Shaping a minibinder to a glyoxalase-like protein

The target is a bacterial glyoxalase-like domain-containing protein, and the binder is a helical minibinder of 88 residues.

Target sequence: MSRERDNRPKINMINIVIDCADAGIMADFYSKLLGWEWTHPQENGWSAITSPTGSVIAFQEVEGYEPPVWPWQPGKQGQMLHLDLCMNNLEEGVKHALECGATEASQQFFSTSRTMLDPSGHPFCIDTEDEEAEQ

Starting design: LRQLYLFYMMRLHHQGADFALRYMARGGGDFERFLAELRELLRNTVDAGARAARRQGASEEETARVARRLTRVADRIVREIEAVLRAQ

Folding the sequences together gives this model.
């Protein structure tokens, strides 16, 4: 980026914002799942968590919220973004996610990857390296 | 080089799942052709991973190791998708 000439407008901060029905439920879930601090309590339909390095994920309540449709179906609104969590042990990662409030999606293919749903129905993946998953 | 492997390993899983889900959504079809196309798709991703390793300065030995790991992942993904789809 700095290799281009430096007249690009400065970006001072980037947030990822996730739509939901209840921002408090989402911040509680993701702060436990990721181990990030719940830095912005639920207020006026918003909340946010912050990583130890300062990255932010925010949660925005949307009136009439409907979850994305997964698995994909023609003509239905599906996921557009999702988290991938590469972890050392798939079974431990899935157990942790379930304890935080995730559910497992119905369609699965792999011994080394699990598709999960967060409390708002957003799909996310837990993956593991091939050696550990083959156990 | 570990982060590069993880990126391509996860990409292989996403591509495989997406390809299989779209096949299912279409109501199926020529299954052997589906598998052949899936193998080609994942092989192209393994090759992309190998090229990326070279661009990051990996040795020939390191590049070959990454490619072998990704190939094993791709082959397993094809087998697991095949098993799931045949069971339906």
């Amino acid at each position: 980026m700095s290799r281009e000439r430096d007249n690009r407008p400065k970006i001072n901060m980037i947030n990822i914002v996730i739509d939901c029905a209840d921002a408090g439920i989402m911040a509680d879930f993701y702060s436990k799942l990721l181990g990030w601090e719940w830095t912005h309590p639920q207020e006026n339909g918003w909340s946010a968590i912050t990583s130890p390095t300062g990255s932010v994920i925010a949660f925005q309540e949307v009136e009439g919220y409907e979850p994305p449709v997964w698995p994909w179906q023609p003509g239905k609104q599906g996921q557009m973004l999702h988290l991938d969590l590469c972890m050392n042990n798939l079974e431990e990662g899935v157990k942790h996610a379930l304890e935080c409030g995730a559910t497992e999606a119905s369609q699965q293919f792999f011994s080394t990857s699990r598709t999960m749903l967060d409390p708002s129905g957003h799909p996310f993946c837990i993956d593991t390296e091939d050696e550990e998953a083959e156990q | 080089l570990r982060q590069l492997y993880l990126f391509y390993m996860m990409r292989l899983h996403h591509q495989g799942a997406d390809f299989a889900l779209r096949y299912m959504a279409r109501g199926g079809g020529d299954f052997e052709r589906f598998l052949a196309e899936l193998r080609e798709l994942l092989r192209n991703t393994v090759d992309a991973g190998a090229r990326a390793a070279r661009r990051q300065g990996a040795s020939e030995e390191e590049t070959a190791r990454v490619a072998r790991r990704l190939t094993r992942v791709a082959d397993r993904i094809v087998r697991e998708i095949e098993a799931v789809l045949r069971a339906q």

The starting design meets the target with its first and third helices. At one end of helix 1, R2, L6 and M9 gather around target E129. In the middle, M10 and H14 face strands bearing target D84, C86, C125 and D127, while H13 hydrogen-bonds to target T112. Further along, A17, L21, R22 and A25 meet the target's aromatic loop residues W70, W72, F109 and F110. Helix 3 also covers F109 and F110, and its E80 hydrogen-bonds to target S111.

All structures and binding changes described here are a computational model's predictions, not observations. Each round makes replacements in the binder and is compared with the incumbent, the best design so far.

Round 1. L6R, A25R and V84R replace nonpolar residues that touch target C86 and E129, W72, and F109, respectively. The set is predicted to destabilize the complex. R6 forms a salt bridge with E129 but leaves C86, R25 hydrogen-bonds to the W72 backbone, and R84 stays against F109. Binder M10 loses target D84 and D127, so the new polar bonds may not repay poorer packing.

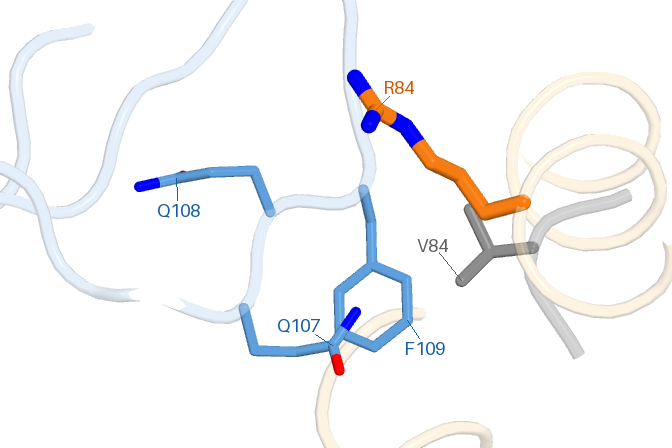
V84R near target Q107, Q108 and F109, with the old side chain gray, the new one orange and target residues blue. Dashes in these pictures mark polar contacts in a single prediction; a bond that most other predictions lack is treated as absent in the text.

Round 2. E80Q alters the glutamate that lies against target F110 and hydrogen-bonds to the side chain and backbone of S111. Predicted stability is essentially unchanged, and the incumbent stays. Glutamine keeps both kinds of hydrogen bond, which suggests that the negative charge is dispensable.

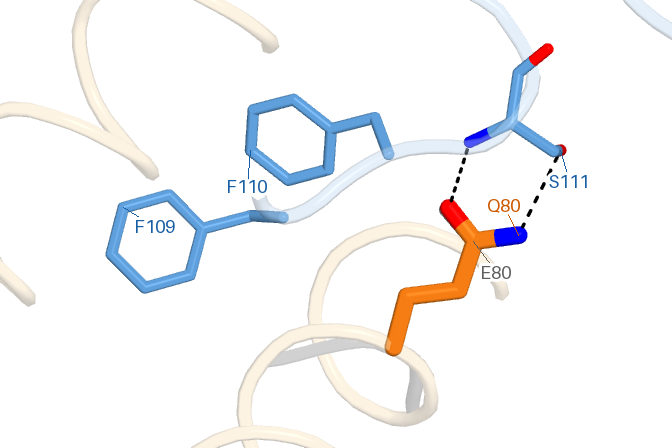
E80Q beside target F109, F110 and S111.

Round 3. E80M puts a nonpolar side chain in place of the same partner of target F110 and S111. This is predicted to destabilize the complex. Methionine still touches F110, but the hydrogen bonds to S111 vanish, and binder L6 and M10 lose contacts too. Taken with glutamine, the result points to hydrogen bonding as the useful property here.

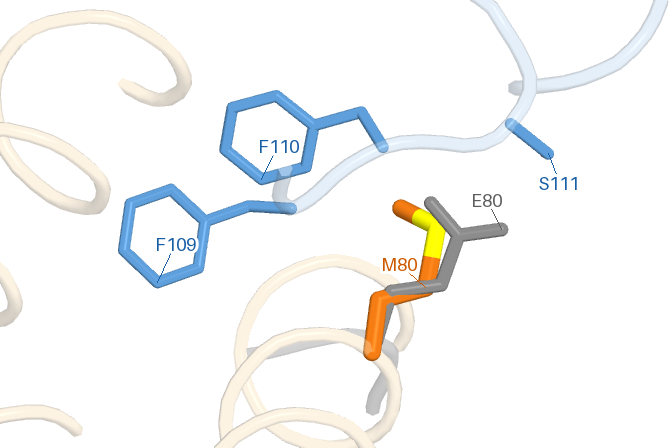
E80M with target F109, F110 and S111.

Round 4. V84R is paired with Q88M; the valine rests on target F109, and the terminal glutamine only grazes Q107. The prediction is a less stable complex. R84 still meets F109, while M88 finds no lasting partner. A charged group may suit this aromatic surface poorly, although neither replacement is tested alone.

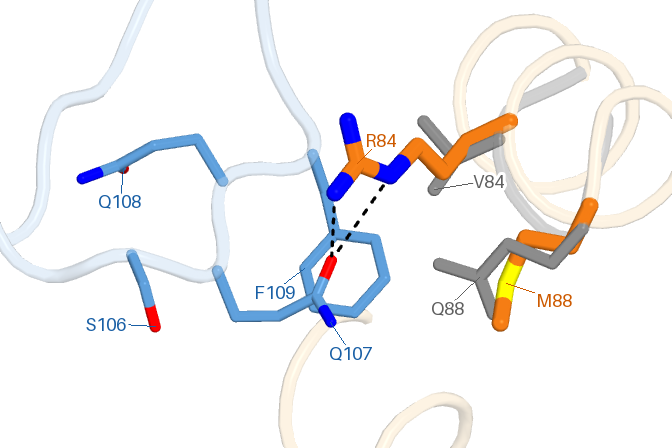
V84R and Q88M near target Q107, Q108 and F109.

Round 5. R2Y replaces an arginine salt-bridged to target E129, and R76K one that just brushes S111, T112 and D130. The pair leaves predicted stability about where it was and is not kept. Y2 hydrogen-bonds to E129, while K76 bonds to S111 and forms a salt bridge with D130. Gains and losses among these polar contacts may simply balance.

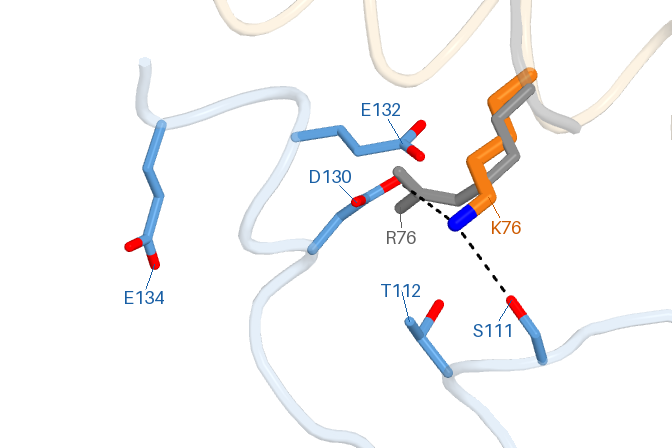
R76K among target S111, T112 and D130.

Round 6. L21V shortens a leucine that touches target W70, P71 and F109. No appreciable change in stability is predicted, so leucine stays. Valine gives up W70 but retains P71 and F109, apparently enough nonpolar contact for this position.

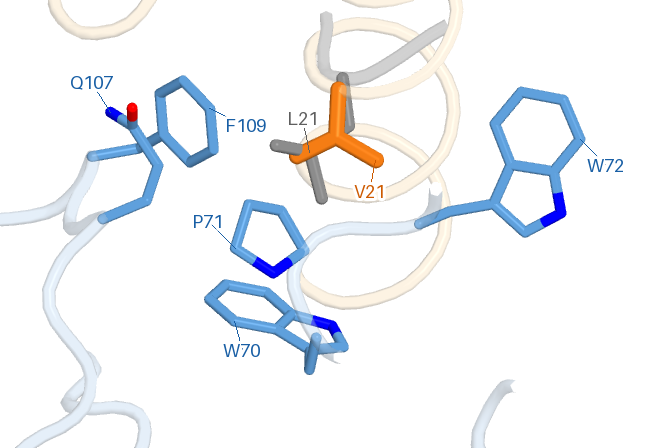
L21V facing target W70, P71 and F109.

Round 7. I77V removes a methyl group from a residue lying against target F110. The modelled complex is about as stable as before, and the incumbent stands. Valine still reaches the ring, so the extra carbon seems to add little.

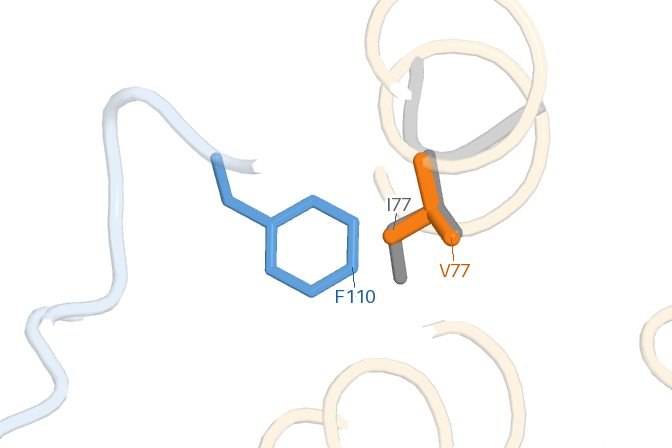
I77V next to target F110.

Round 8. A17F, R76L and E80M are made together. The alanine touches target F109 and F110, the arginine skims S111, T112 and D130, and the glutamate bonds to S111. The combination is predicted to destabilize the complex greatly. F17 adds W70 and Q107, but binder L21 loses W70 and F109; L76 touches E134, and M80 lacks the S111 hydrogen bonds. Crowding by the new ring may compound the cost already seen for E80M.

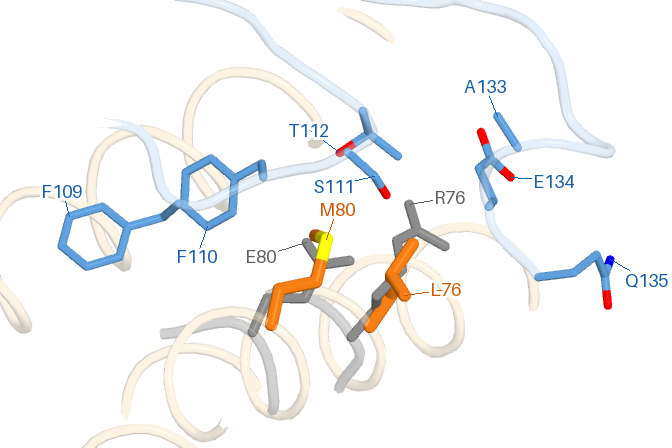
E80M and R76L near target F110, S111 and E134.

Round 9. R72F replaces an arginine in marginal contact with target D130, and I77L reshapes the residue against F110. Together they are predicted to stabilize the complex, and both enter the incumbent. F72 lies along target D130, E132 and A133, while L77 keeps F110. Binder R69 gains a salt bridge with E134, and R76 hydrogen-bonds to S111 and T112. Helix 3 probably sits better against the target's C-terminal segment, though the credit cannot be divided.

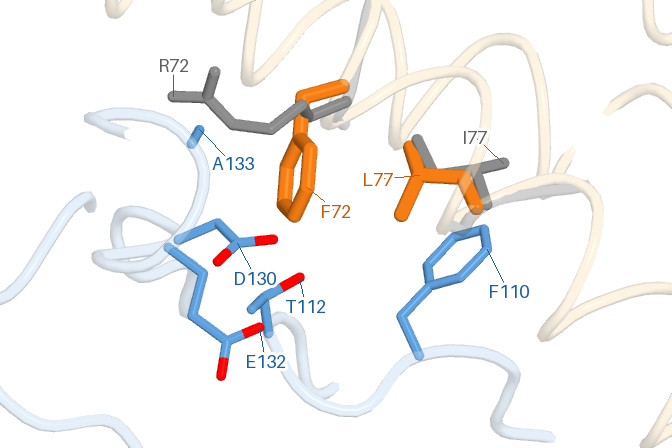
R72F and I77L with target F110, D130, E132 and A133.

Round 10. R22L changes a residue resting on target W72, and E80K reverses the charge of the one bonded to S111. A large destabilization is predicted. The model cannot place the binder reliably, so there are no contacts to interpret. Disruption at S111 would agree with round 3, but R22L may also contribute.

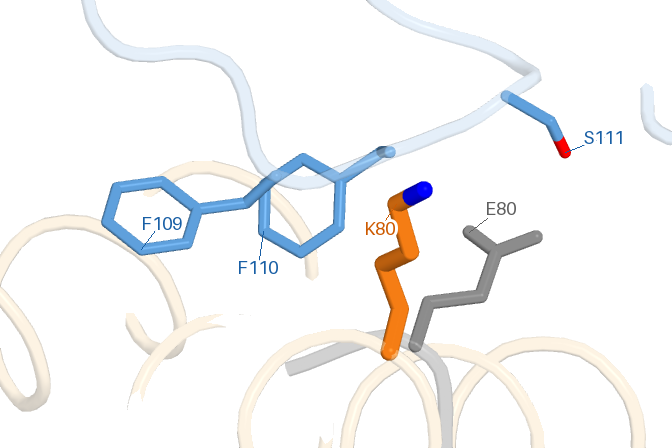
E80K in the region of target F109, F110 and S111.

Round 11. R2K, L21A and V84I alter the salt bridge to target E129, the leucine now touching W70, P71, Q107 and F109, and the valine on F109. Predicted stability falls sharply. K2 and I84 keep their partners, but A21 hardly reaches P71 and F109. Binder I81 also loses F109, and Q88 its hydrogen bond to Q107. The likeliest explanation is that alanine leaves a gap that valine did not, although the replacements are not separated.

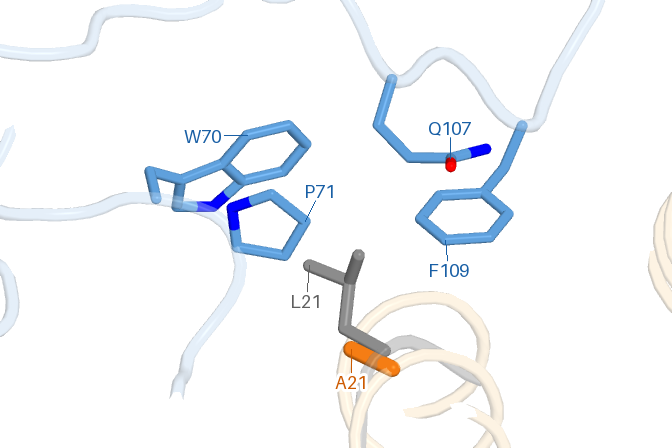
L21A opposite target W70, P71, Q107 and F109.

Round 12. H14F replaces a histidine that hydrogen-bonds to target H82 and D84 and touches C125. With it come L21F, at the contact with W70, P71, Q107 and F109, and I81V, against F109 and F110. The net predicted effect is negligible, and none is retained. F14 touches only H82, while F21 and V81 keep their partners. Either the histidine's bonds are worth little, or new contacts, such as binder L85 with F109, offset them.

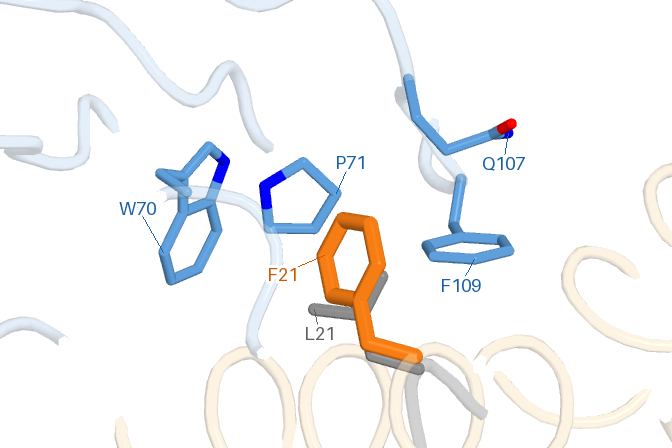
L21F among target W70, P71, Q107 and F109.

Round 13. A17F, now on its own, enlarges the alanine facing target F109 and F110. The replacement is predicted to destabilize the complex. The ring adds W70 and Q107, yet binder L21 loses Q107 and R76 loses its bond to S111. A rigid aromatic group probably wedges its neighbors out of place, so touching more of the target need not mean a better fit.

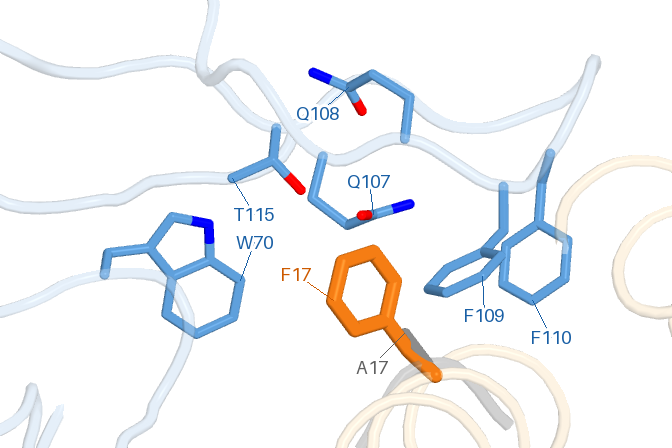
A17F amid target W70, Q107, F109 and F110.

Round 14. M10W enlarges a residue spanning target D84, C86 and D127, while F72Y adds a hydroxyl to the ring along D130, E132 and A133. Predicted stability holds roughly level, leaving the incumbent in place. Y72 keeps the same partners. W10 hydrogen-bonds to D84 but gives up C86 and D127, and binder H13 and H14 lose some packing, which may cancel the new bond.

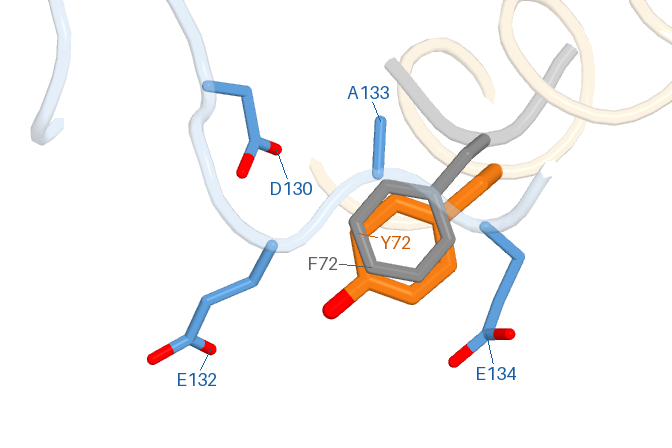
F72Y alongside target D130, E132 and A133.

Round 15. H14D puts an acid in place of the histidine that contacts target H82, D84 and C125. This is predicted to stabilize the complex, and it joins the incumbent. D14 keeps a hydrogen bond to H82 but lies near the negative charges of D84 and D127, which would ordinarily repel it. The contacts do not explain the gain.

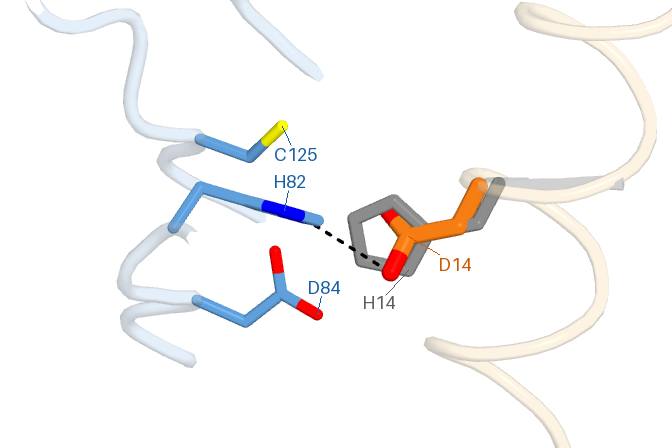
H14D facing target H82, D84 and C125.

Round 16. L6D replaces the leucine against target C86 and E129, and R22K the arginine on W72. The model predicts that the pair destabilizes the complex. K22 still touches W72, but D6 loses the leucine's packing and brings a negative charge close to E129. Binder R69 also loses a salt bridge to E129. Repulsion and lost packing are plausible causes, though the share of R22K is unknown.

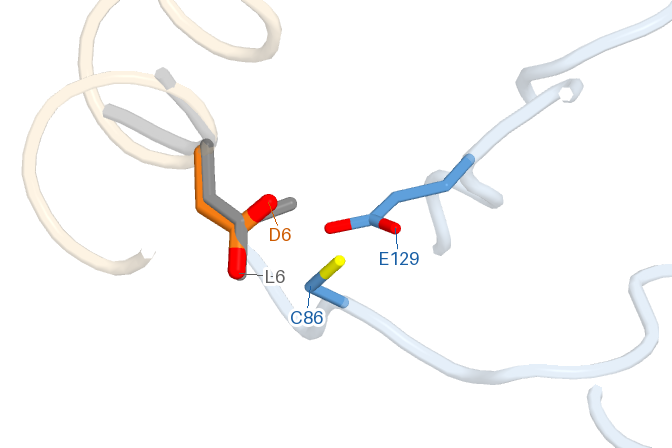
L6D beside target C86 and E129.

Round 17. R11S, A17L and R22Y change an arginine with no persistent target partner, the alanine on F109 and F110, and the arginine on W72. The set is predicted to stabilize the complex and becomes the incumbent. S11 remains out of contact, L17 touches W70 and F109, and Y22 lies against W72. Leucine may fill space more comfortably than phenylalanine, and tyrosine offers tryptophan an aromatic partner, but no single replacement can be credited.

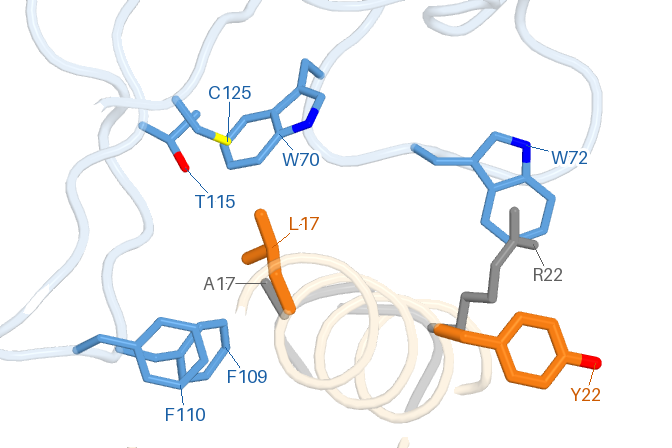
A17L and R22Y with target W70, W72, F109 and F110.

The best design overall carries R11S, H14D, A17L, R22Y, R72F and I77L. It is predicted to form a far more stable complex than the starting design, with a confidently modelled interface.

Final design: LRQLYLFYMMSLHDQGLDFALYYMARGGGDFERFLAELRELLRNTVDAGARAARRQGASEEETARVARRLTFVADRLVREIEAVLRAQ

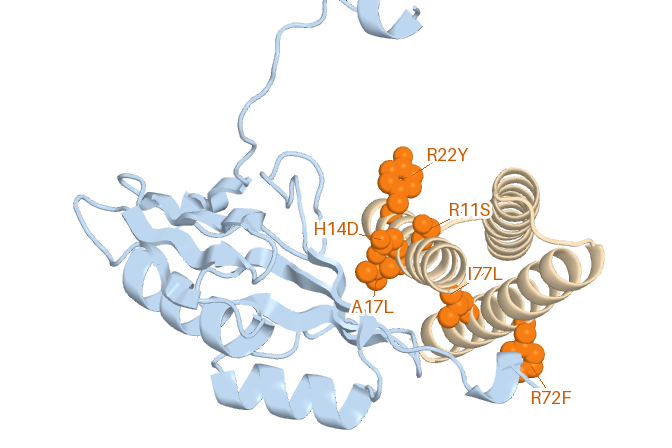
The whole final complex, with the target pale blue, the binder pale orange and the side chains that differ from the start as orange spheres.

Against this target, the predictions favor nonpolar cover for W70, P71, F109 and F110, supplied chiefly by binder positions 17, 21, 77, 81 and 84. Leucine at 17 belongs to an improved design, whereas phenylalanine is unfavorable. Position 21 accepts valine or leucine, and phenylalanine in combination, but alanine appears too small. Position 77 accommodates several branched aliphatic residues. Position 80 needs a hydrogen-bonding partner for target S111, with glutamate and glutamine serving about equally.

Around this core, the favored design places aromatic rings at 22, against target W72, and at 72, along D130 to A133, though both arrived with other replacements. Binder L6 and M10 cover target C86, H13 bonds to T112, and arginines at 2, 69 and 76 pair with the acidic stretch from E129 to E134. Aspartate is favored over histidine at 14, for reasons that remain unclear. The predictions argue against methionine at 80 and, on the weaker evidence of combined replacements, against lysine at 80, arginine at 84 and charged residues at 6.